The starting design is a 68-residue minibinder with two helices, modelled against the target protein p14.

Target sequence: MAIIMPKGLTHAFAEILSTSSTVAAITAANPSVATGTTADVGDVVVLSAAGAPYLNNTATVVGAGSTLLGVDGRRLAGTSSGVVRLTDVGAFTNFAQTIGVSQSGNEQAFAQVNFLEDASGRQLSVPTTISPLVITLRFAYDPDASYFDAAKSVSDRNALVVLRRSLPNNDAFYNVAYMTFNDSVSVAENAPMEISAVFSCVGPTTLVRG

Starting binder sequence: DDEEERIRREYQEQLQRLQDRYQQQMQQLYEQGGDPHEFQQIPINFEFRLFLLRSQFEQQMEEAREKQ

This is the structural model for those sequences.
């Protein structure tokens, strides 16, 4: 597909730290509330919920009143999150000189199957797993850029990060991901040398409205 | 301008395909008793793809106008 260089779109990543805090539960509200959290307003944290594993690996921003921005807790009605761990996230490192961005995954996969004993001869479409979300960033090669060493270090250690994709209207998309930083330079005549970062996302995407 | 009109037609066609895909994904989720996790992810993914499509359209229109 065509190279996309959206005006005002920015990307940053932050390493997920080993430190965390807990709350007894989060609420069945939208946004959900982490009453008693010690996290400060504006902190980015990653959730794990003992009673609601579908919330695991959810990155969020702590808002006013101990809210978890972009986290819709209404599906907890009639159940409980159980104890929720809020894992700390480090400082964000901005990417620069992004040439393009692409997204793949988050699609229901179906397999076409013919059974030998199916007398109709009809192909059957059988649902399979949902493909994982992958975000790919392409950059001009610049080993002196402030993000280069940090991205390479995270990638070499196979550490989890939070990816933040910020829109010009101040909406932001957050994902927990493994980042593969490909510093193998792509060289083509009459084109800038390129490198890439591939984010293999784990858990859901969180949209925080601006 | 013929080029601007072509860009608009392509944008409308791509927008329609994206909207159809979104509606199909939502329908499949409802029909299969979908994972509660999925209720929010399809519209979130749609929003980002829509942003990319709009950005491409705006860039193409700006380039077409600069050639005039």
């Amino acid at each position: 597909m065509a190279i996309i260089m959206p005006k005002g779109l920015t990307h940053a990543f932050a390493e997920i730290l080993s430190t965390s805090s807990t709350v007894a539960a989060i609420t069945a509200a939208n946004p959900s509330v982490a009453t008693g959290t010690t996290a400060d307003v504006g902190d980015v944290v990653v959730l794990s919920a003992a009673g609601a594993p579908y919330l695991n690996n959810t990155a969020t921003v702590v808002g006013a009143g101990s809210t978890l921005l972009g986290v819709d807790g209404r599906r907890l009605a009639g159940t409980s999150s159980g104890v929720v761990r809020l894992t700390d996230v480090g400082a964000f490192t901005n990417f620069a000189q992004t040439i393009g961005v692409s997204q793949s995954g988050n699609e229901q996969a179906f397999a076409q199957v013919n059974f030998l004993e199916d007398a109709s001869g009809r192909q059957l479409s059988v649902p399979t797993t949902i493909s994982p979300l992958v975000i790919t960033l392409r950059f001009a090669y610049d080993p002196d850029a402030s993000y280069f060493d940090a991205a390479k270090s995270v990638s070499d250690r196979n550490a989890l990060v939070v990816l933040r994709r910020s829109l010009p209207n101040n909406d932001a998309f957050y994902n927990v991901a493994y980042m593969t930083f490909n510093d193998s330079v792509s060289v083509a005549e009459n084109a800038p040398m390129e490198i890439s970062a591939v984010f293999s996302c784990v858990g859901p995407t969180t949209l925080v409205r601006g | 301008d013929d080029e601007e009109e072509r860009i608009r037609r392509e944008y409308q066609e791509q927008l329609q395909r994206l909207q159809d895909r979104y509606q199909q994904q939502m329908q499949q989720l409802y029909e299969q008793g979908g994972d509660p996790h999925e209720f929010q992810q399809i519209p979130i993914n749609f929003e980002f793809r829509l942003f990319l499509l709009r950005s491409q359209f705006e860039q193409q229109m700006e380039e077409a106008r600069e050639k005039q």

All structures and binding outcomes here come from computation, and none has been measured.

The binder's second helix makes most of the interface. Near its beginning, P36, H37, E38 and F39 lie among target residues Y54, R75, I130 and P204. In the middle, binder Q41, I44 and N45 meet the area around target Q103, N106 and T205. Further along, binder F48 and F51 cover a largely nonpolar patch that includes target L9, L167 and F173, while binder E47 pairs with target R209. From the first helix, R21 and Q28 reach target E107 and F110, respectively.

Every edit is to the binder, and each design is built from and compared with the working design, the best found up to that point.

## Design 1: F39K/N45K/F48I/F51N

Before these edits, F39 touches target R75, N45 hydrogen-bonds to target Q103, and F48 and F51 share target L9 and L167. The combination is predicted to impair binding severely and is dropped. No reliable bound arrangement emerges. Removing two rings from the nonpolar patch is a plausible cause, though the added lysines may also contribute.

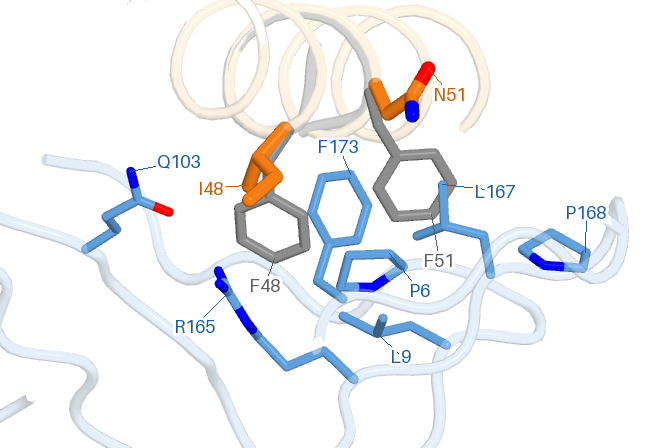
F48I and F51N overlaid on the earlier pose near target L9, L167 and F173, with old side chains gray, new ones orange and target residues blue. Throughout, dashed lines are the polar contacts of just the one model drawn; the text goes by what most predictions agree on, which may be fewer bonds.

## Design 2: Q59F

Q59, late in the second helix, has no consistent target partner. With phenylalanine there, predicted binding is essentially unchanged, and the edit is not kept. The ring reaches target I4, but this peripheral contact apparently adds little.

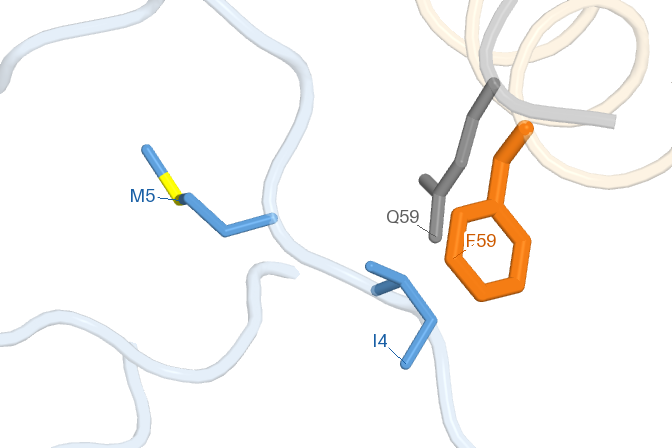
Q59F beside target I4 and M5.

## Design 3: Q41L

Q41 rests against target P204 and T205 and hydrogen-bonds to the T205 backbone. Leucine is far inferior by the score, so glutamine stays. The model cannot place this design with confidence. Leucine cannot make a side-chain hydrogen bond, and probably covers polar target groups without satisfying them.

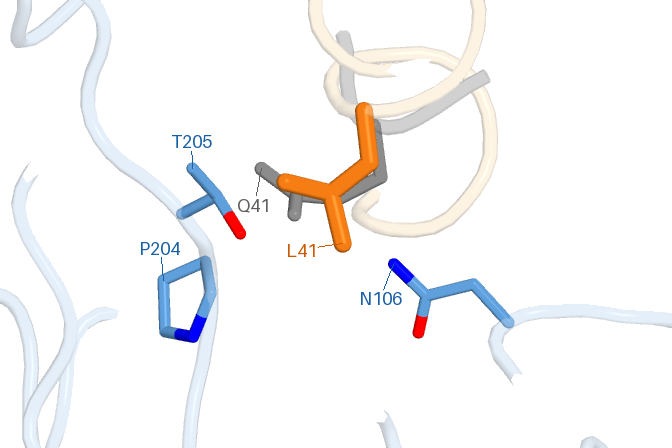
Q41L superimposed on the earlier pose, with target N106, P204 and T205.

## Design 4: R21S

R21, on the first helix, forms a salt bridge with target E107. Serine is predicted to improve binding, and this becomes the working design. S21 makes no lasting target contact, so the contacts do not explain the gain. The salt bridge seems to be dispensable.

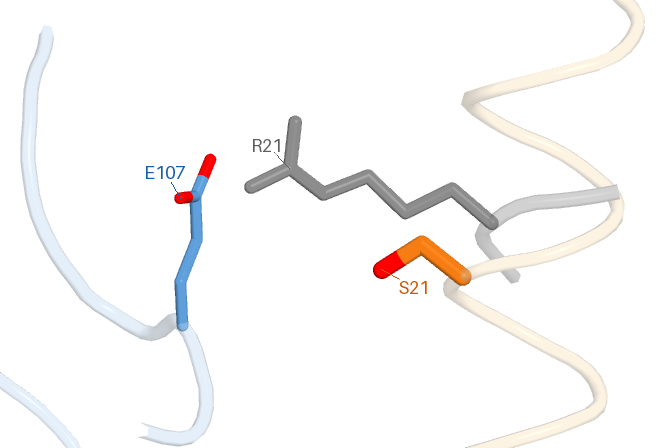
R21S and target E107.

## Design 5: F51Y

This edit adds a hydroxyl to F51, which sits among target P6, L9, L167 and P168. It is expected to hurt binding and is not adopted. Tyrosine keeps those neighbours and adds a hydrogen bond to the backbone of target K7. That bond may not repay the cost of moving a hydroxyl from water into nonpolar surroundings.

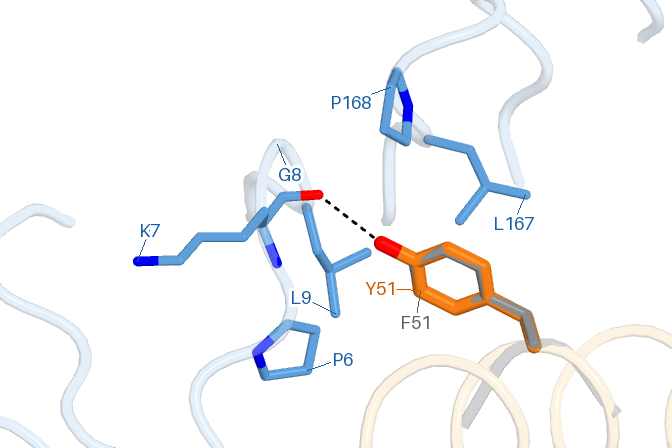
F51Y among target P6, K7, L9, L167 and P168.

## Design 6: K67R

K67 lies at the binder's C-terminal end, without a regular target contact. Arginine leaves the score about level, and the working design stands. R67 keeps the charge and likewise stays off the target. Elsewhere, binder D35 gains a salt bridge with target R75, to no evident benefit.

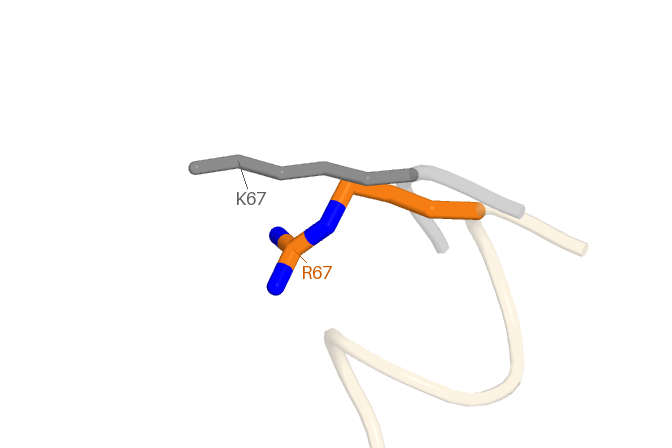
K67R, with no target residue near enough to draw.

## Design 7: F39D

In the working design, F39 only grazes target R75. Aspartate is expected neither to help nor to hurt, and is not carried forward. Despite its complementary charge, D39 forms no stable pair with the arginine, suggesting that neither side chain contributes much here.

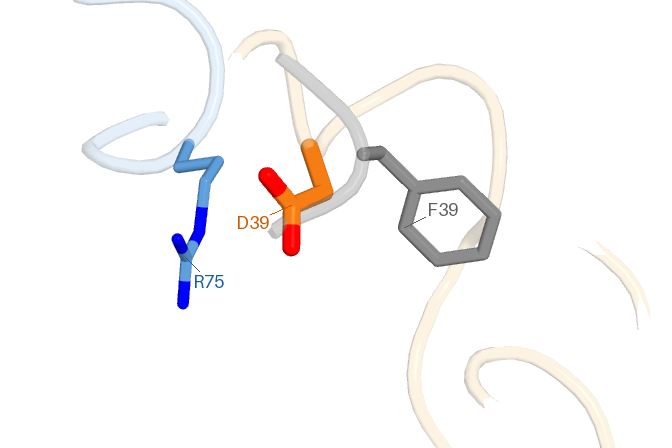
F39D near target R75.

## Design 8: Q12E/I44N/R49N/E66A

I44 lies against target F173, T205 and L207, while R49 brushes target M1, Q103 and E107. Q12 and E66 have no persistent target partners. The resulting design is superior by the score, and all four edits enter the working design.

N44 now hydrogen-bonds to the backbone of target T205 and still touches L207, and N49 hydrogen-bonds to target Q103. E12 and A66 remain off the interface. Other binder residues adjust: P36 meets target Y54, N45 bonds to target T205, and Q41 trades its packing against T205 for a bond to target N106. Short amides probably suit this polar stretch, although the gain cannot be assigned to any one edit.

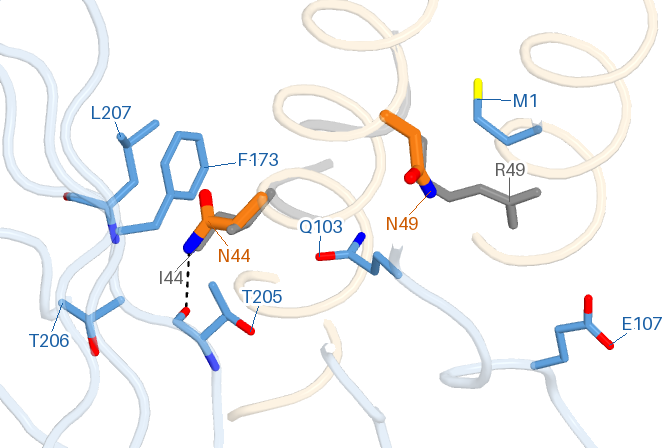
I44N and R49N with target M1, Q103, E107, F173, T205 and L207.

## Design 9: F39D/N44W/Q56F/Q59Y

Here F39 contacts target R75, N44 bonds to the target T205 backbone, and Q56 and Q59 lightly touch target I4. Together the edits are expected to hurt binding badly, and none is retained. The complex has no dependable predicted geometry. Since F39D alone and an aromatic at 59 are roughly neutral in earlier designs, suspicion falls on the bulky tryptophan, though Q56F cannot be excluded.

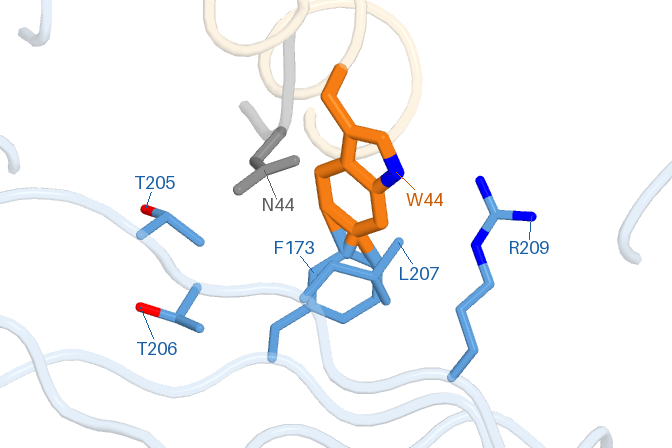
N44W beside target F173, T205, L207 and R209.

## Design 10: D35E

D35, in the loop between the binder's helices, leans on target Y54. Lengthening it to glutamate makes little difference to the score, so aspartate remains. E35 loses the contact, which therefore appears to matter little.

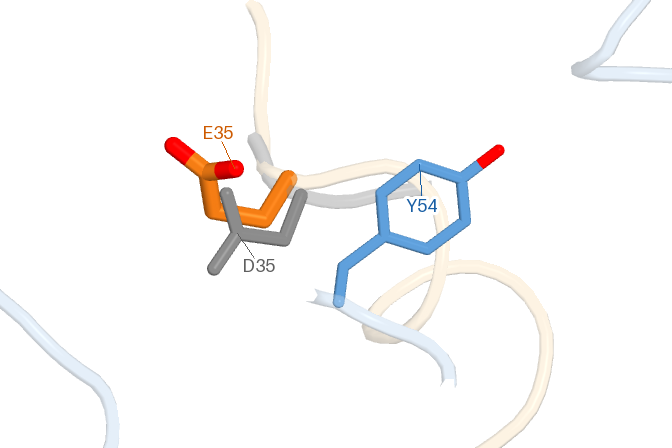
D35E and target Y54.

## Design 11: N49R

N49 hydrogen-bonds to target Q103, and this edit restores the starting arginine. The reversion is predicted to impair binding greatly and is discarded. No trustworthy placement of the binder results. The long, charged side chain probably cannot reproduce the close amide pairing. This supports a role for R49N in design 8, although the starting design accommodates arginine, so its cost seems to depend on the other edits.

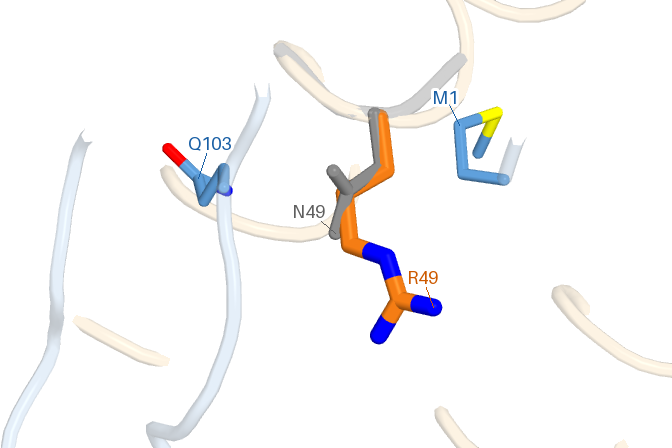
N49R laid over the earlier pose, with target M1 and Q103.

## Design 12: N44H/F51R/Q59G/E62Q

N44 bonds to target T205, F51 covers the patch around target L9, Q59 skims target I4, and E62 forms a salt bridge with target K7. By the score this design is far inferior, and it is set aside. Its bound position is uncertain. A charge on the nonpolar patch, loss of the amide at 44 or the salt bridge, and a helix-weakening glycine could each contribute.

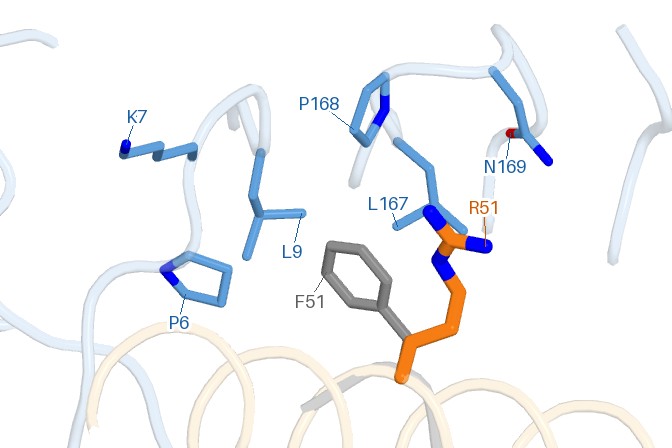
F51R overlaid on the earlier pose among target P6, L9, L167 and P168.

## Design 13: N45Y

N45 hydrogen-bonds to target N106 and T205 and touches target L133. Tyrosine is expected to hurt binding heavily, so asparagine is kept. The model finds no convincing complex. A large ring probably crowds this site and cannot link the two polar partners as the amide does.

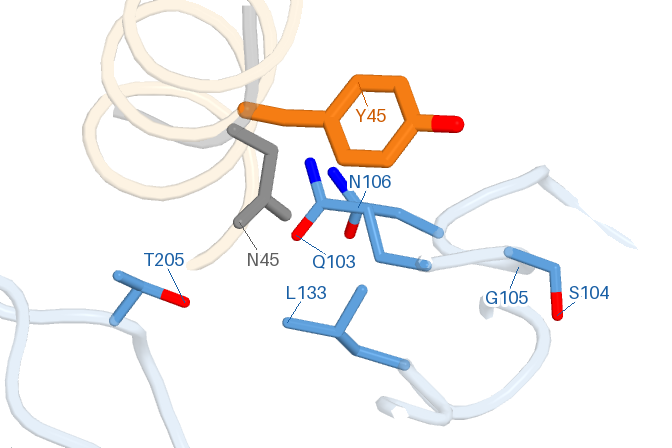
N45Y with target Q103, N106, L133 and T205.

## Design 14: N49H

Histidine replaces the asparagine that bonds to target Q103. The design is inferior by the score and goes no further. H49 only brushes target M1 and Q103, and the hydrogen bond is gone. Together with the larger penalty for arginine, this suggests that the position needs a particular reach and geometry as well as polarity.

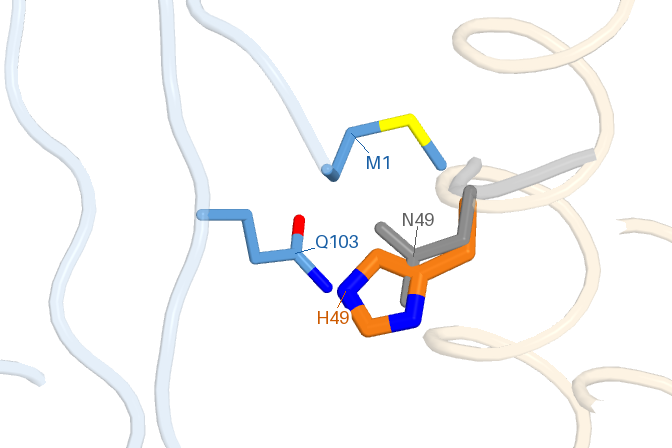
N49H near target M1 and Q103.

## Design 15: Q41N

Q41 now hydrogen-bonds to target N106 and rests against it and target P204. Shortening the side chain by one methylene is predicted to improve binding, and the edit joins the working design. N41 keeps the N106 bond and the P204 contact while adding a bond to the target T205 backbone. The shorter amide seems better placed to serve both partners, which the leucine of design 3 cannot do.

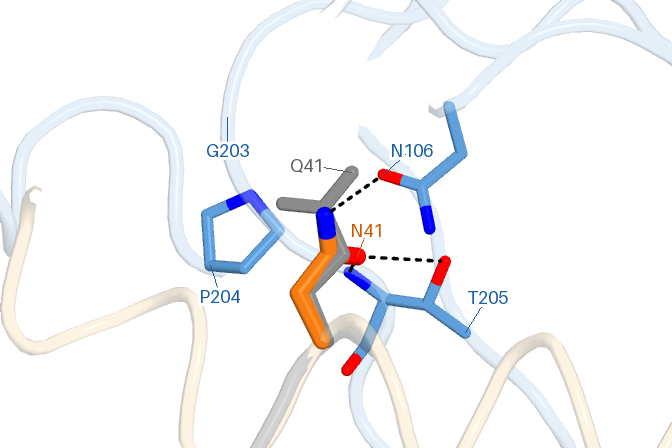
Q41N with target N106, P204 and T205.

## Design 16: N44Y

N44 sits against target T205 and L207, bonded to the T205 backbone. Tyrosine is predicted to impair binding sharply and is rejected. Y44 touches target T205, T206 and L207, but its hydrogen bond goes to the backbone of target G70. Binder Q40 gives up packing against target V71 and D72 and bonds to the T205 backbone, and binder Q56 loses target I4. The ring's bulk probably disturbs the fit along the helix.

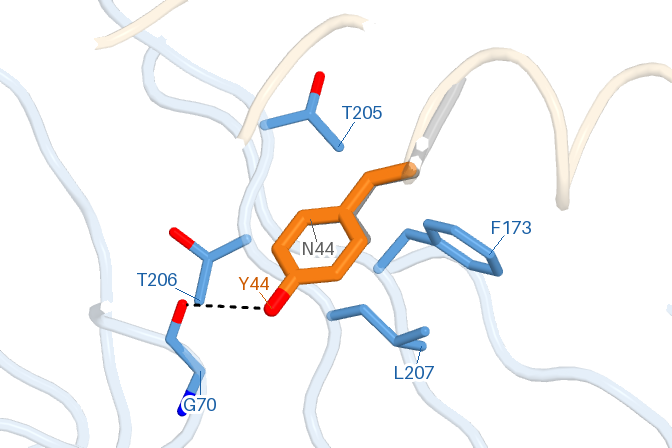
N44Y among target G70, T205, T206 and L207.

## Design 17: D2E/E10D/Q24R/I42V

D2, E10 and Q24, on the first helix, do not consistently reach the target, and I42 is in marginal contact with target N106 and I130. The design is comparable by the score, and the edits are not taken up. V42 just reaches N106, while the other three stay clear. Binder L52 and Q56 gain contacts with target M1 and A2, respectively, which appear to be worth little.

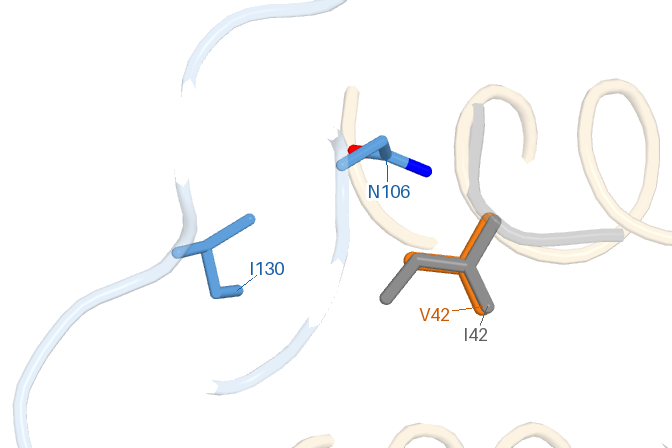
I42V near target N106 and I130.

## Design 18: F48Q

F48 is surrounded by target L9, Q103, R165, L167 and F173. Glutamine is expected to hurt binding severely, so phenylalanine stays. The binder can no longer be positioned reliably. A flexible polar side chain presumably cannot replace the ring's broad nonpolar surface, which points to F48 as an anchor.

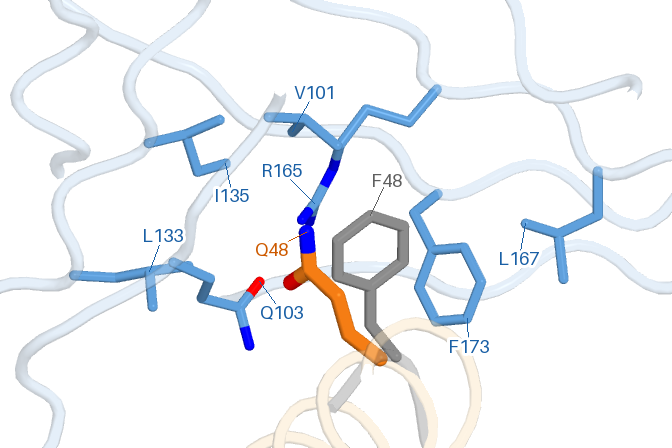
F48Q superimposed on the earlier pose, with target Q103, R165, L167 and F173.

## The final design

Design 15 is the best overall and is far superior to the starting design by the score. It carries Q12E/R21S/Q41N/I44N/R49N/E66A, and its interface is predicted with confidence.

Final binder sequence: DDEEERIRREYEEQLQRLQDSYQQQMQQLYEQGGDPHEFQNIPNNFEFNLFLLRSQFEQQMEEARAKQ

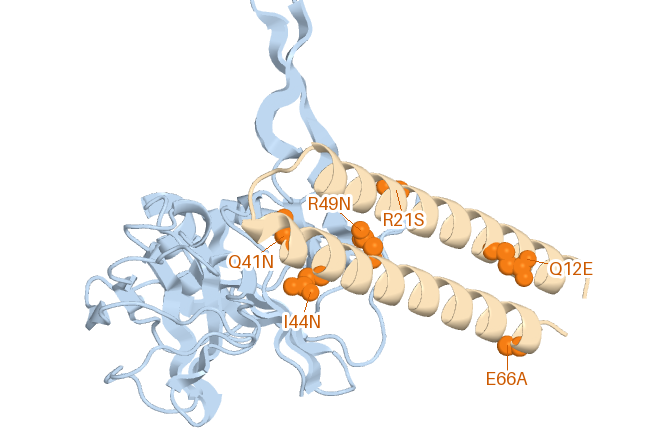
The final complex, with the target pale blue, the binder pale orange and side chains that differ from the start as orange spheres.

## What the predictions favor

The predictions favor a helix that presents aromatic rings beside a cluster of short amides. Binder positions 48 and 51 do best with phenylalanine, covering the patch formed by target P6, L9, L167, P168 and F173. Positions 41, 44, 45 and 49 do best with asparagine among the residues tried, forming hydrogen bonds with target Q103, N106 and T205. Binder P36, H37 and Q40 and the salt bridge from E47 to target R209 flank this core, though no edit tests them. At position 21, serine is preferred to arginine.

The changes to avoid are polar replacements at 48 or 51, even an added hydroxyl at 51, along with bulky rings at 44 or 45, leucine at 41, and arginine or histidine at 49. Single edits at 35, 39, 59 and 67 make little predicted difference. A new contact alone is a poor guide, since it brings no predicted benefit when it lies at the rim or comes at the expense of the central fit.